Designing an antibody Fv against spore-associated protein A

Target, spore-associated protein A from Streptomycetaceae: MNGTYNGSCGAGYSEIDSLDISGYGRTFLTWNKSNGYNCVVTQKYGANDGPVALYYMTAWIQRTADGFEEEDKNLYRHYAGPVYANGRATCINWGGYVDDAPTGAYQFRSHCG

Starting Fv: VH: EVQLVESGGGLVQPKGSLKLSCAASGFPFRHEYMNWVRQAPGKGLEWVARINHLSMGYVTYYADSVKDRFTISRDDSQSMLYLQMNNLKTEDTAMYYCVRGYPPYWGQGTSVTVSS VL: DIQMTQSPASLSASVGETVTITCRASGNIDNRLAWFQQKQGKSPQLLVYNANKLADGVPSRFSGSGSGTQYSLKINSLQPEDFGSYYCQHSYSFPYTFGGGTKLEIK

Folding the sequences together gives this model.
Amino acid sequence: MNGTYNGSCGAGYSEIDSLDISGYGRTFLTWNKSNGYNCVVTQKYGANDGPVALYYMTAWIQRTADGFEEEDKNLYRHYAGPVYANGRATCINWGGYVDDAPTGAYQFRSHCG
Amino acid sequence: EVQLVESGGGLVQPKGSLKLSCAASGFPFRHEYMNWVRQAPGKGLEWVARINHLSMGYVTYYADSVKDRFTISRDDSQSMLYLQMNNLKTEDTAMYYCVRGYPPYWGQGTSVTVSS
Amino acid sequence: DIQMTQSPASLSASVGETVTITCRASGNIDNRLAWFQQKQGKSPQLLVYNANKLADGVPSRFSGSGSGTQYSLKINSLQPEDFGSYYCQHSYSFPYTFGGGTKLEIK
């Protein structure tokens, strides 16, 4: 369903967290234990996500220690991402946005080693 | 058409303060992270600061050379970027550029001279 | 901090020649590298991003290449408007450092 991770990070990635975007969508954080990468996908909720409904959407990930980042942002129908960062032994900042939410949803992982 | 127009530069004494502004237009400013970059007279380029956009929580980053003296900020409702510069030093003398994050787009710059 | 070593610092060339400017990073930057052109009295303008992607409106005689720690900007068949200063910058990790620049002058 719309509130369930859609698998776009690929094989080996499992959901470990998610955040609601003010009822507009949900951003998911995943982890692949074999390669140490985190991945983020942001998915739009709703019955009105048909083929003509384009929304400005973002998914982003950043390592806290050095600021390495990836971001995907554009007009999308269903989801933004995937975006990846090596998260082994480090903290990850991550989040996403779906128009017309008043703000994005994001989390700064304070347990950074 | 993308435009970035800096203002607020001028002559200031050491330990003084100055606030730079950058008016943005022609792109969705509230969704872009923004930077300040400076260039001392006859010298190369130095990244100064970055501020994230609304989906990234407006977090700020600074070069060590300006940390704790400079504050980057933004007003998305007016599409404005700012740089508050405190405790200025002669080595802060430079042209200051407002720069969109990705892909980079540069304003025309505003000149800051810190001199006794 | 990752430092960018750009060479040469200055270069003289004639219209029609091909030139190459290089940047070496002190650590891997994973193609997070941009090239800028700055003409005298003007602000810098983007030529290449992500090491090898040409920015919109930039002539195809410009190209970027490299990986890891070694990157190059190549300008084929120099034109009069190509003279000026060139800078590389990485955006892999903070701080986002620039190369020292290359001044390209007419011979």

The site lies mostly on the target's strands, with an acidic stretch (Asp66, Glu69, Glu70, Glu71), Lys73 and several aromatic residues, including Trp60, Phe68, Tyr97 and Phe108. Antibody residues are marked VH or VL and numbered sequentially along each chain; unmarked residues are the target's. Every structure and outcome here comes from computation, and none from experiment.

1. Problem: What happens with VH R50H, in CDR-H2? Solution: It is predicted to destabilize the complex severely. VH Arg50 forms a salt bridge with Glu69, which a shorter, mostly neutral histidine probably cannot replace. The variant has no reliable modelled placement, so its contacts are unknown.

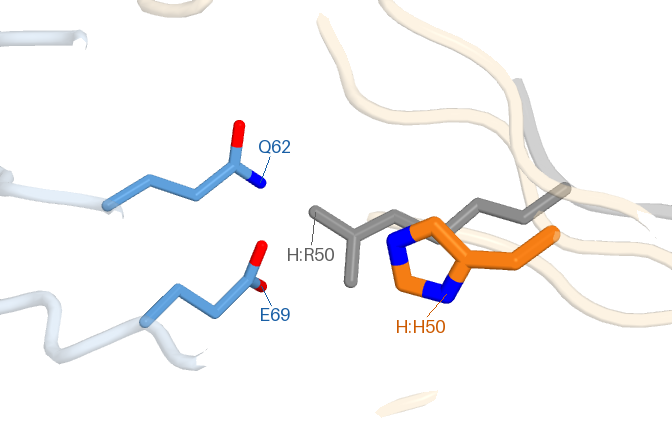
VH R50H near Gln62 and Glu69, with the old side chain gray, the new one orange and target residues blue. The close-ups each come from a single predicted structure, whose polar contacts are dashed; some don't hold up in repeat predictions, and the text doesn't count them.

2. Problem: How does VL F94N, in CDR-L3, fare? Solution: The predicted effect is neutral, so the working design stays. This residue's backbone hydrogen bond moves from Asp66 to Gly67, and the packing of VL Ser93 follows. VL Tyr96 gains a hydrogen bond to Glu69 while VH Tyr61 loses one to Gln62, changes that may cancel.

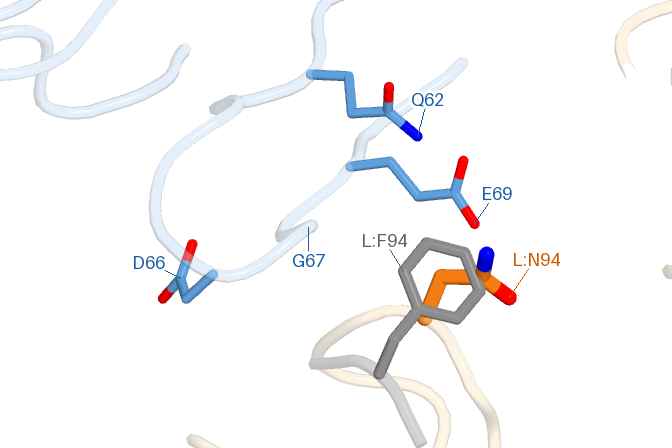
VL F94N with target Gln62, Asp66, Gly67 and Glu69.

3. Problem: What does a larger ring in CDR-H1, VH Y33W, do? Solution: The modelled interaction is essentially unchanged. Tyrosine only grazes Glu69, and tryptophan brushes Glu69, Glu71 and Lys73 without engaging them firmly.

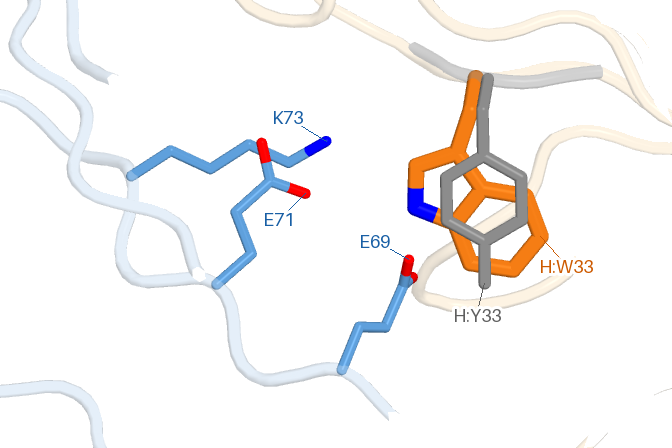
VH Y33W with target Glu69, Glu71 and Lys73.

4. Problem: What about VL S93F, in CDR-L3? Solution: The predicted effect is negative. Serine rests against Asp66; phenylalanine also covers Gly67, but VL Phe94 loses its own contact there, suggesting that the neighbouring rings compete.

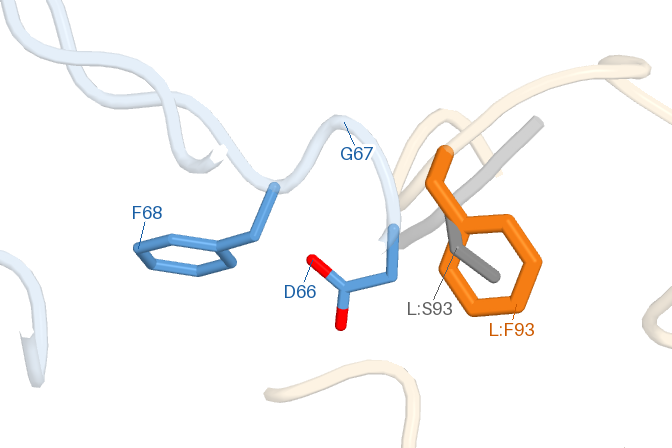
VL S93F with target Asp66, Gly67 and Phe68.

5. Problem: What follows from VH R50S, H53G and S55G together in CDR-H2? Solution: The modelled interaction gets much weaker, with no dependable pose. The original side chains bond to Glu69, Glu71 and Thr58 respectively. Removing them, and perhaps loosening the loop with glycines, could explain the result, though their shares cannot be separated.

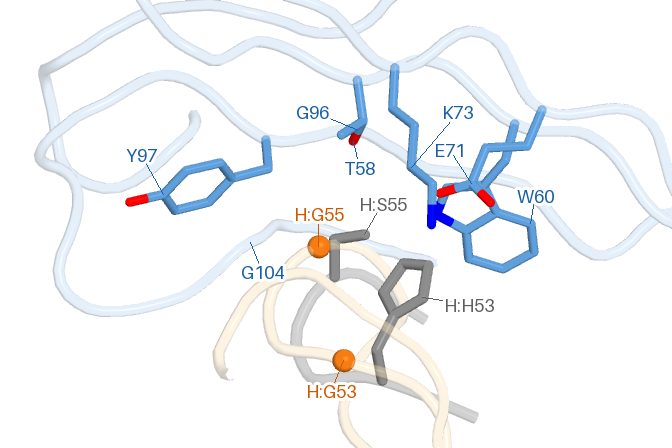
VH S55G and H53G with target Thr58, Trp60, Glu71 and Tyr97.

6. Problem: How do VH H53Q and M56K combine with VL F94R? Solution: They are predicted to destabilize the complex greatly, and the antibody's placement becomes uncertain. In the working design VH His53 bonds to Glu71, VH Met56 lies against Trp60 and VL Phe94 against Gly67. Charges may suit those packing positions poorly, even near an acidic patch.

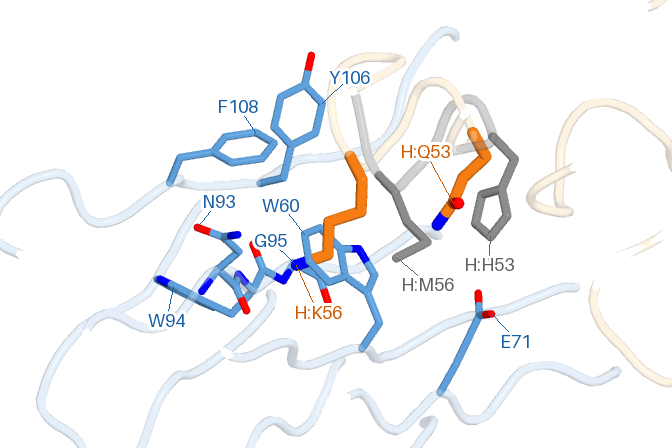
VH M56K and H53Q, overlaid on the earlier design's pose, with target Trp60 and Glu71.

7. Problem: What do VH H53R, S55T and M56Y do to CDR-H2? Solution: The predicted effect is strongly negative. VH Arg53 makes a salt bridge with Glu71, and VH Tyr56 adds hydrogen bonds to Thr58 and Glu71. However, VH Thr55 lacks serine's bonds to Thr58 and Trp60, VH His31 loses its bond to Lys73, and VH Leu54 leaves Tyr97. The added bulk seems to unseat the loop.

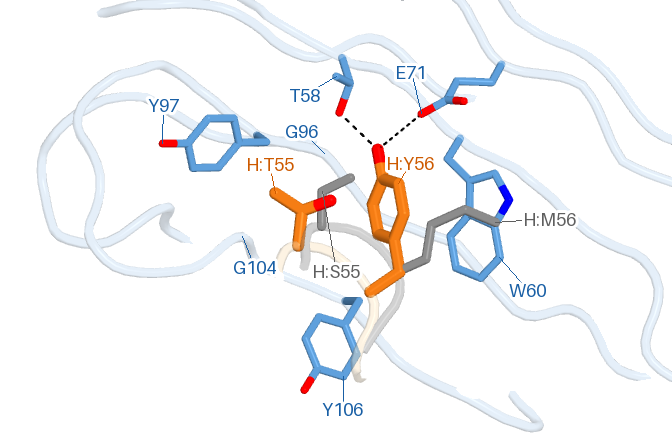
VH M56Y and S55T with target Thr58, Trp60, Glu71 and Tyr97.

8. Problem: What is the effect of VL R32Q, in CDR-L1? Solution: The modelled interaction gets weaker. Arginine lies against Phe68, bonds to the Glu69 backbone and pairs with Glu70. The shorter, uncharged glutamine only skims Phe68 and Glu69, which probably accounts for the loss.

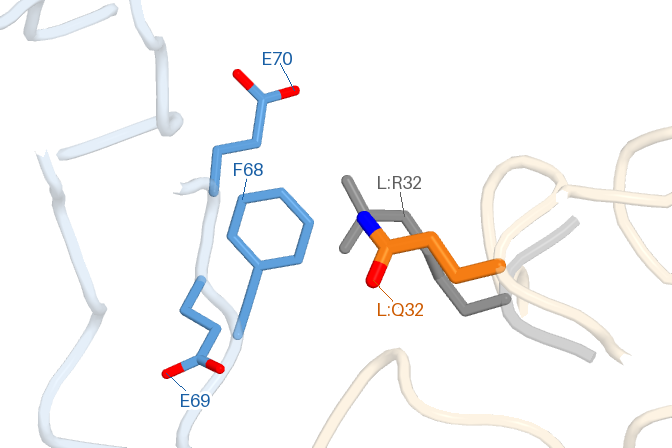
VL R32Q with target Phe68, Glu69 and Glu70.

9. Problem: What does adding a hydroxyl through VL F94Y do? Solution: It is predicted to destabilize the complex. Both the backbone bond to Asp66 and the packing against Gly67 persist, so the contacts offer no explanation.

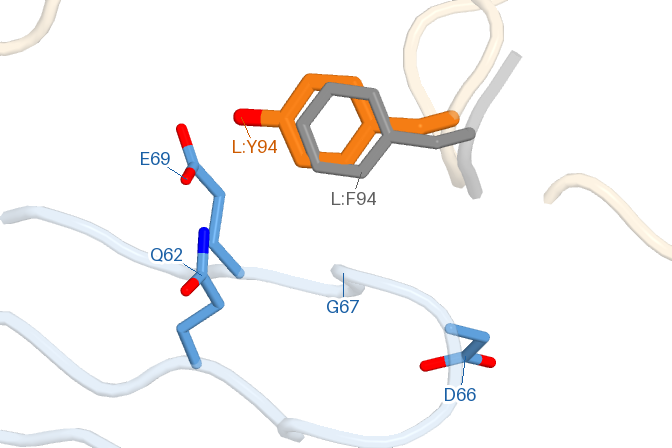
VL F94Y with target Gln62, Asp66, Gly67 and Glu69.

10. Problem: How does VH Y33A fare alongside VL S93T and F94V? Solution: The modelled interaction gets far weaker. VH Ala33 has no lasting contact, and VL Val94 loses the Asp66 bond and Gly67 packing. VL Thr93 reaches Phe68, but VL Tyr92 loses its hydrogen bond to Arg63. A disturbed CDR-L3 is a plausible cause.

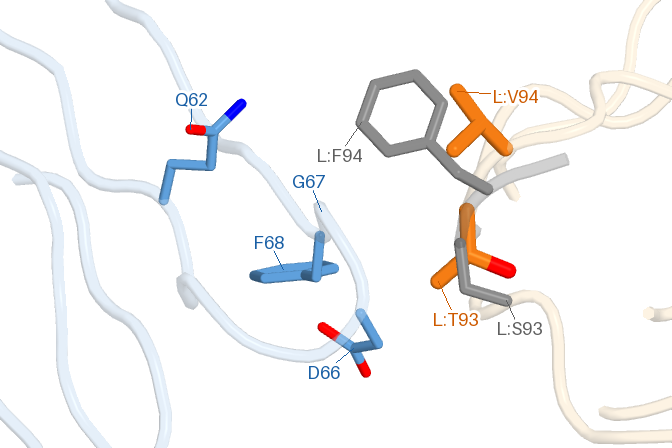
VL F94V and S93T with target Asp66, Gly67 and Phe68.

11. Problem: What comes of VH Y33S, N52T and Y102K, one in each heavy-chain CDR? Solution: They are predicted to stabilize the complex, and this variant becomes the working design. VH Ser33 grazes Lys73 instead of Glu69, VH position 52 still has no steady contact, and VH Lys102 newly brushes Glu69. VL Arg32 loses its bond to the Glu69 backbone. Positive charge near the acidic stretch may help, but no substitution can be credited alone.

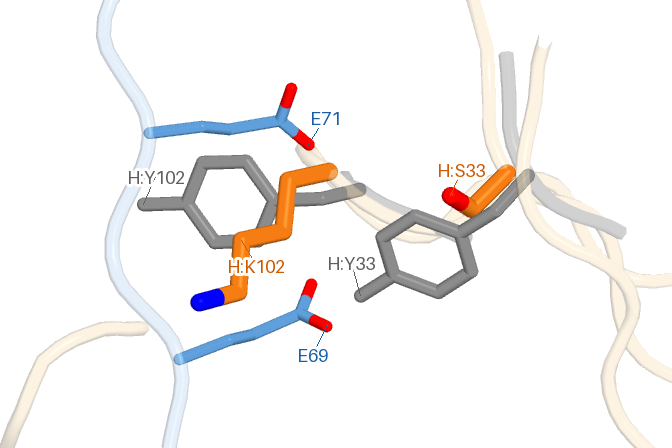
VH Y33S and Y102K with target Glu69 and Glu71.

12. Problem: What happens when VH H53D joins VL Y92T and S93N? Solution: The predicted effect is negative. VH Asp53 pairs with Lys73 but sits close to the like charge of Glu71. VL Thr92 gives up tyrosine's Arg63 bond and Phe68 packing, while VL Asn93 stays against Asp66. Repulsion and the lost ring may outweigh small gains elsewhere.

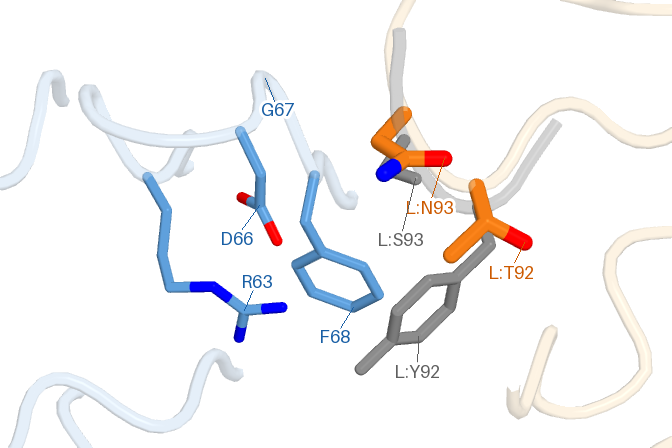
VL Y92T and S93N with target Arg63, Asp66 and Phe68.

13. Problem: What does VH V59A, in CDR-H2, do? Solution: The modelled interaction gets stronger, and the substitution is carried forward. Alanine still meets Phe108, and VH Ser55 now packs against Thr58. The smaller side chain may let the loop settle closer.

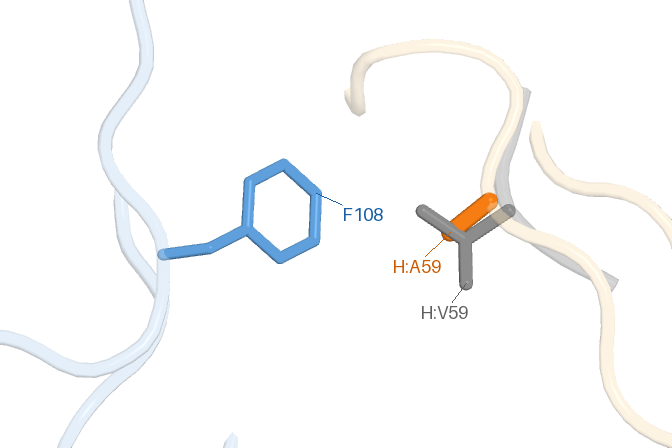
VH V59A with target Phe108.

14. Problem: How does VH P104D, in CDR-H3, fare? Solution: Predicted stability stays about level, and the substitution is not kept. Neither residue holds a target contact. VH Lys102 engages Glu69 more closely while VH Ser55 loses its Thr58 packing, possibly an even trade.

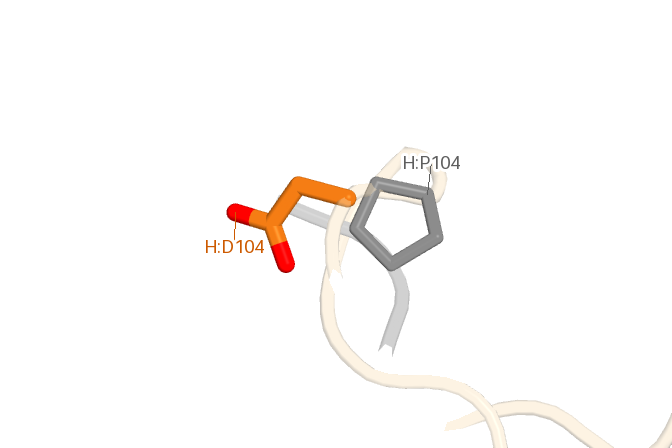
VH P104D, with no target residue near enough to draw.

15. Problem: What about VH H53S, in CDR-H2? Solution: The predicted effect is positive, and serine enters the working design. Histidine's hydrogen bond to Glu71 gives way to a glancing contact, so the contacts do not explain the gain. A small residue may simply fit more easily.

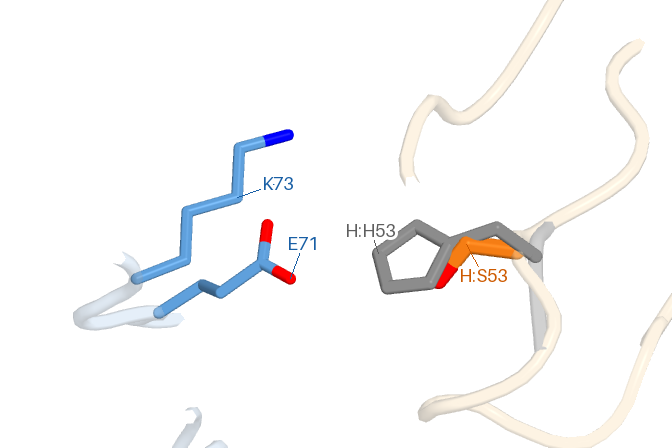
VH H53S with target Glu71 and Lys73.

16. Problem: What results from VH R50L and S55A with VL R32Y? Solution: They are predicted to destabilize the complex. The salt bridges to Glu69 and Glu70 disappear, as does the hydrogen bond to Thr58. VH Ala55 and VL Tyr32 preserve their predecessors' packing, which points to the polar losses as the likely cause.

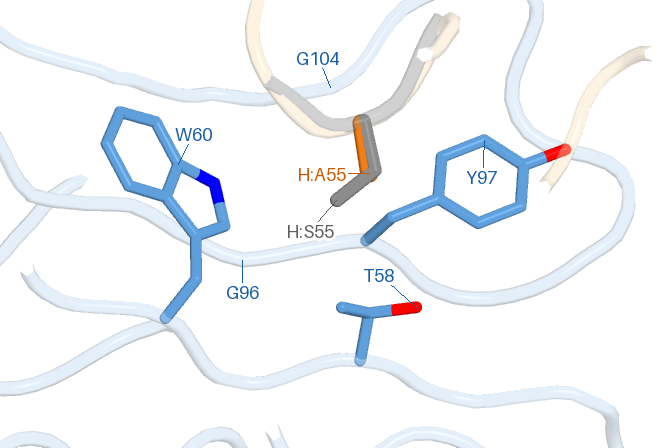
VH S55A with target Thr58, Trp60 and Tyr97.

17. Problem: What does VH R50S do alone? Solution: The modelled interaction gets much weaker. Serine makes no steady contact, and VL Phe94 slips off Gly67, although VH Met56 gains contact with Glu71. Together with variant 1, this suggests that the Glu69 salt bridge is an anchor.

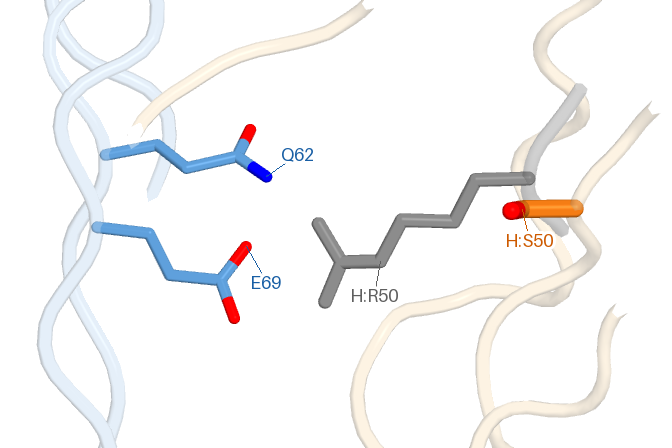
VH R50S with target Gln62 and Glu69.

18. Problem: How do VH S55T and A59V combine with VL S93T? Solution: The predicted effect is strongly negative. VH Thr55 loses Thr58 and VH Leu54 loses Tyr97, as in variant 7. VL Thr93 gains Phe68 while VL Tyr92 loses Arg63, as in variant 10. VH Val59 still meets Phe108 but reverses an earlier gain. These branched side chains may crowd both loops.

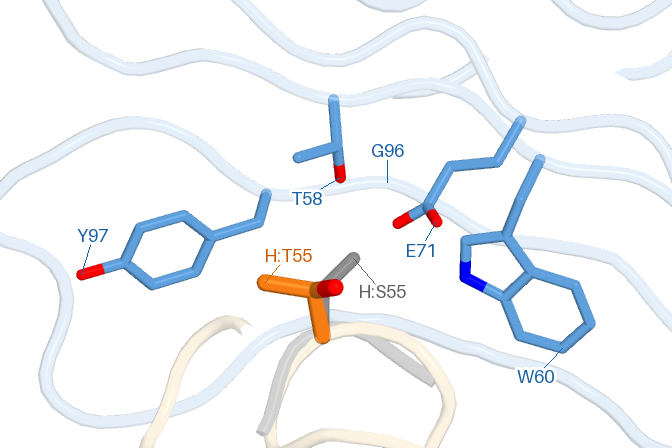
VH S55T with target Thr58, Trp60, Glu71 and Tyr97.

The best design is variant 15, carrying VH Y33S, N52T, H53S, V59A and Y102K. Its interface is modelled with confidence, and its predicted interaction is much stronger than that of the starting Fv.

Final Fv: VH: EVQLVESGGGLVQPKGSLKLSCAASGFPFRHESMNWVRQAPGKGLEWVARITSLSMGYATYYADSVKDRFTISRDDSQSMLYLQMNNLKTEDTAMYYCVRGKPPYWGQGTSVTVSS VL: DIQMTQSPASLSASVGETVTITCRASGNIDNRLAWFQQKQGKSPQLLVYNANKLADGVPSRFSGSGSGTQYSLKINSLQPEDFGSYYCQHSYSFPYTFGGGTKLEIK

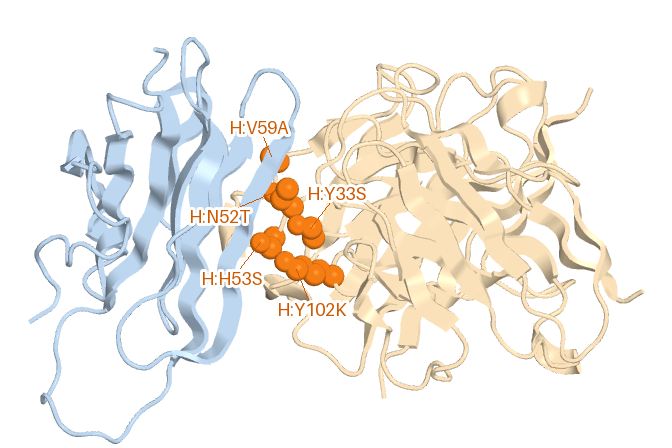
The whole final complex, with the target pale blue, the binder pale orange and side chains that differ from the start as orange spheres.

The predictions favor arginines facing the target's acidic stretch: VH Arg50 with Glu69 above all, and VL Arg32 with Glu70. They also favor small residues in CDR-H2, namely VH Ser53, VH Ser55 at Thr58 and VH Ala59 at Phe108, around the hydrophobic VH Leu54 and VH Met56, which rest on Tyr97 and Trp60. In CDR-L3 the preferred arrangement is VL Tyr92 against Arg63 and Phe68, a small VL Ser93, and VL Phe94, where asparagine is tolerated. VH Ser33, Thr52 and Lys102 are supported only as a set. VH Arg30, His31 and Glu32 contact Asp99, Tyr97 and Lys73 respectively, but their importance is untested.

The predictions argue against replacing either arginine at VH 50 or VL 32, and against phenylalanine at VL 93 or tyrosine at VL 94. With less certainty, since the evidence comes from combined substitutions, they also disfavor threonine at VH 55 or VL 93, an acid beside Glu71, and extra bulk in CDR-H2, even when it brings new hydrogen bonds.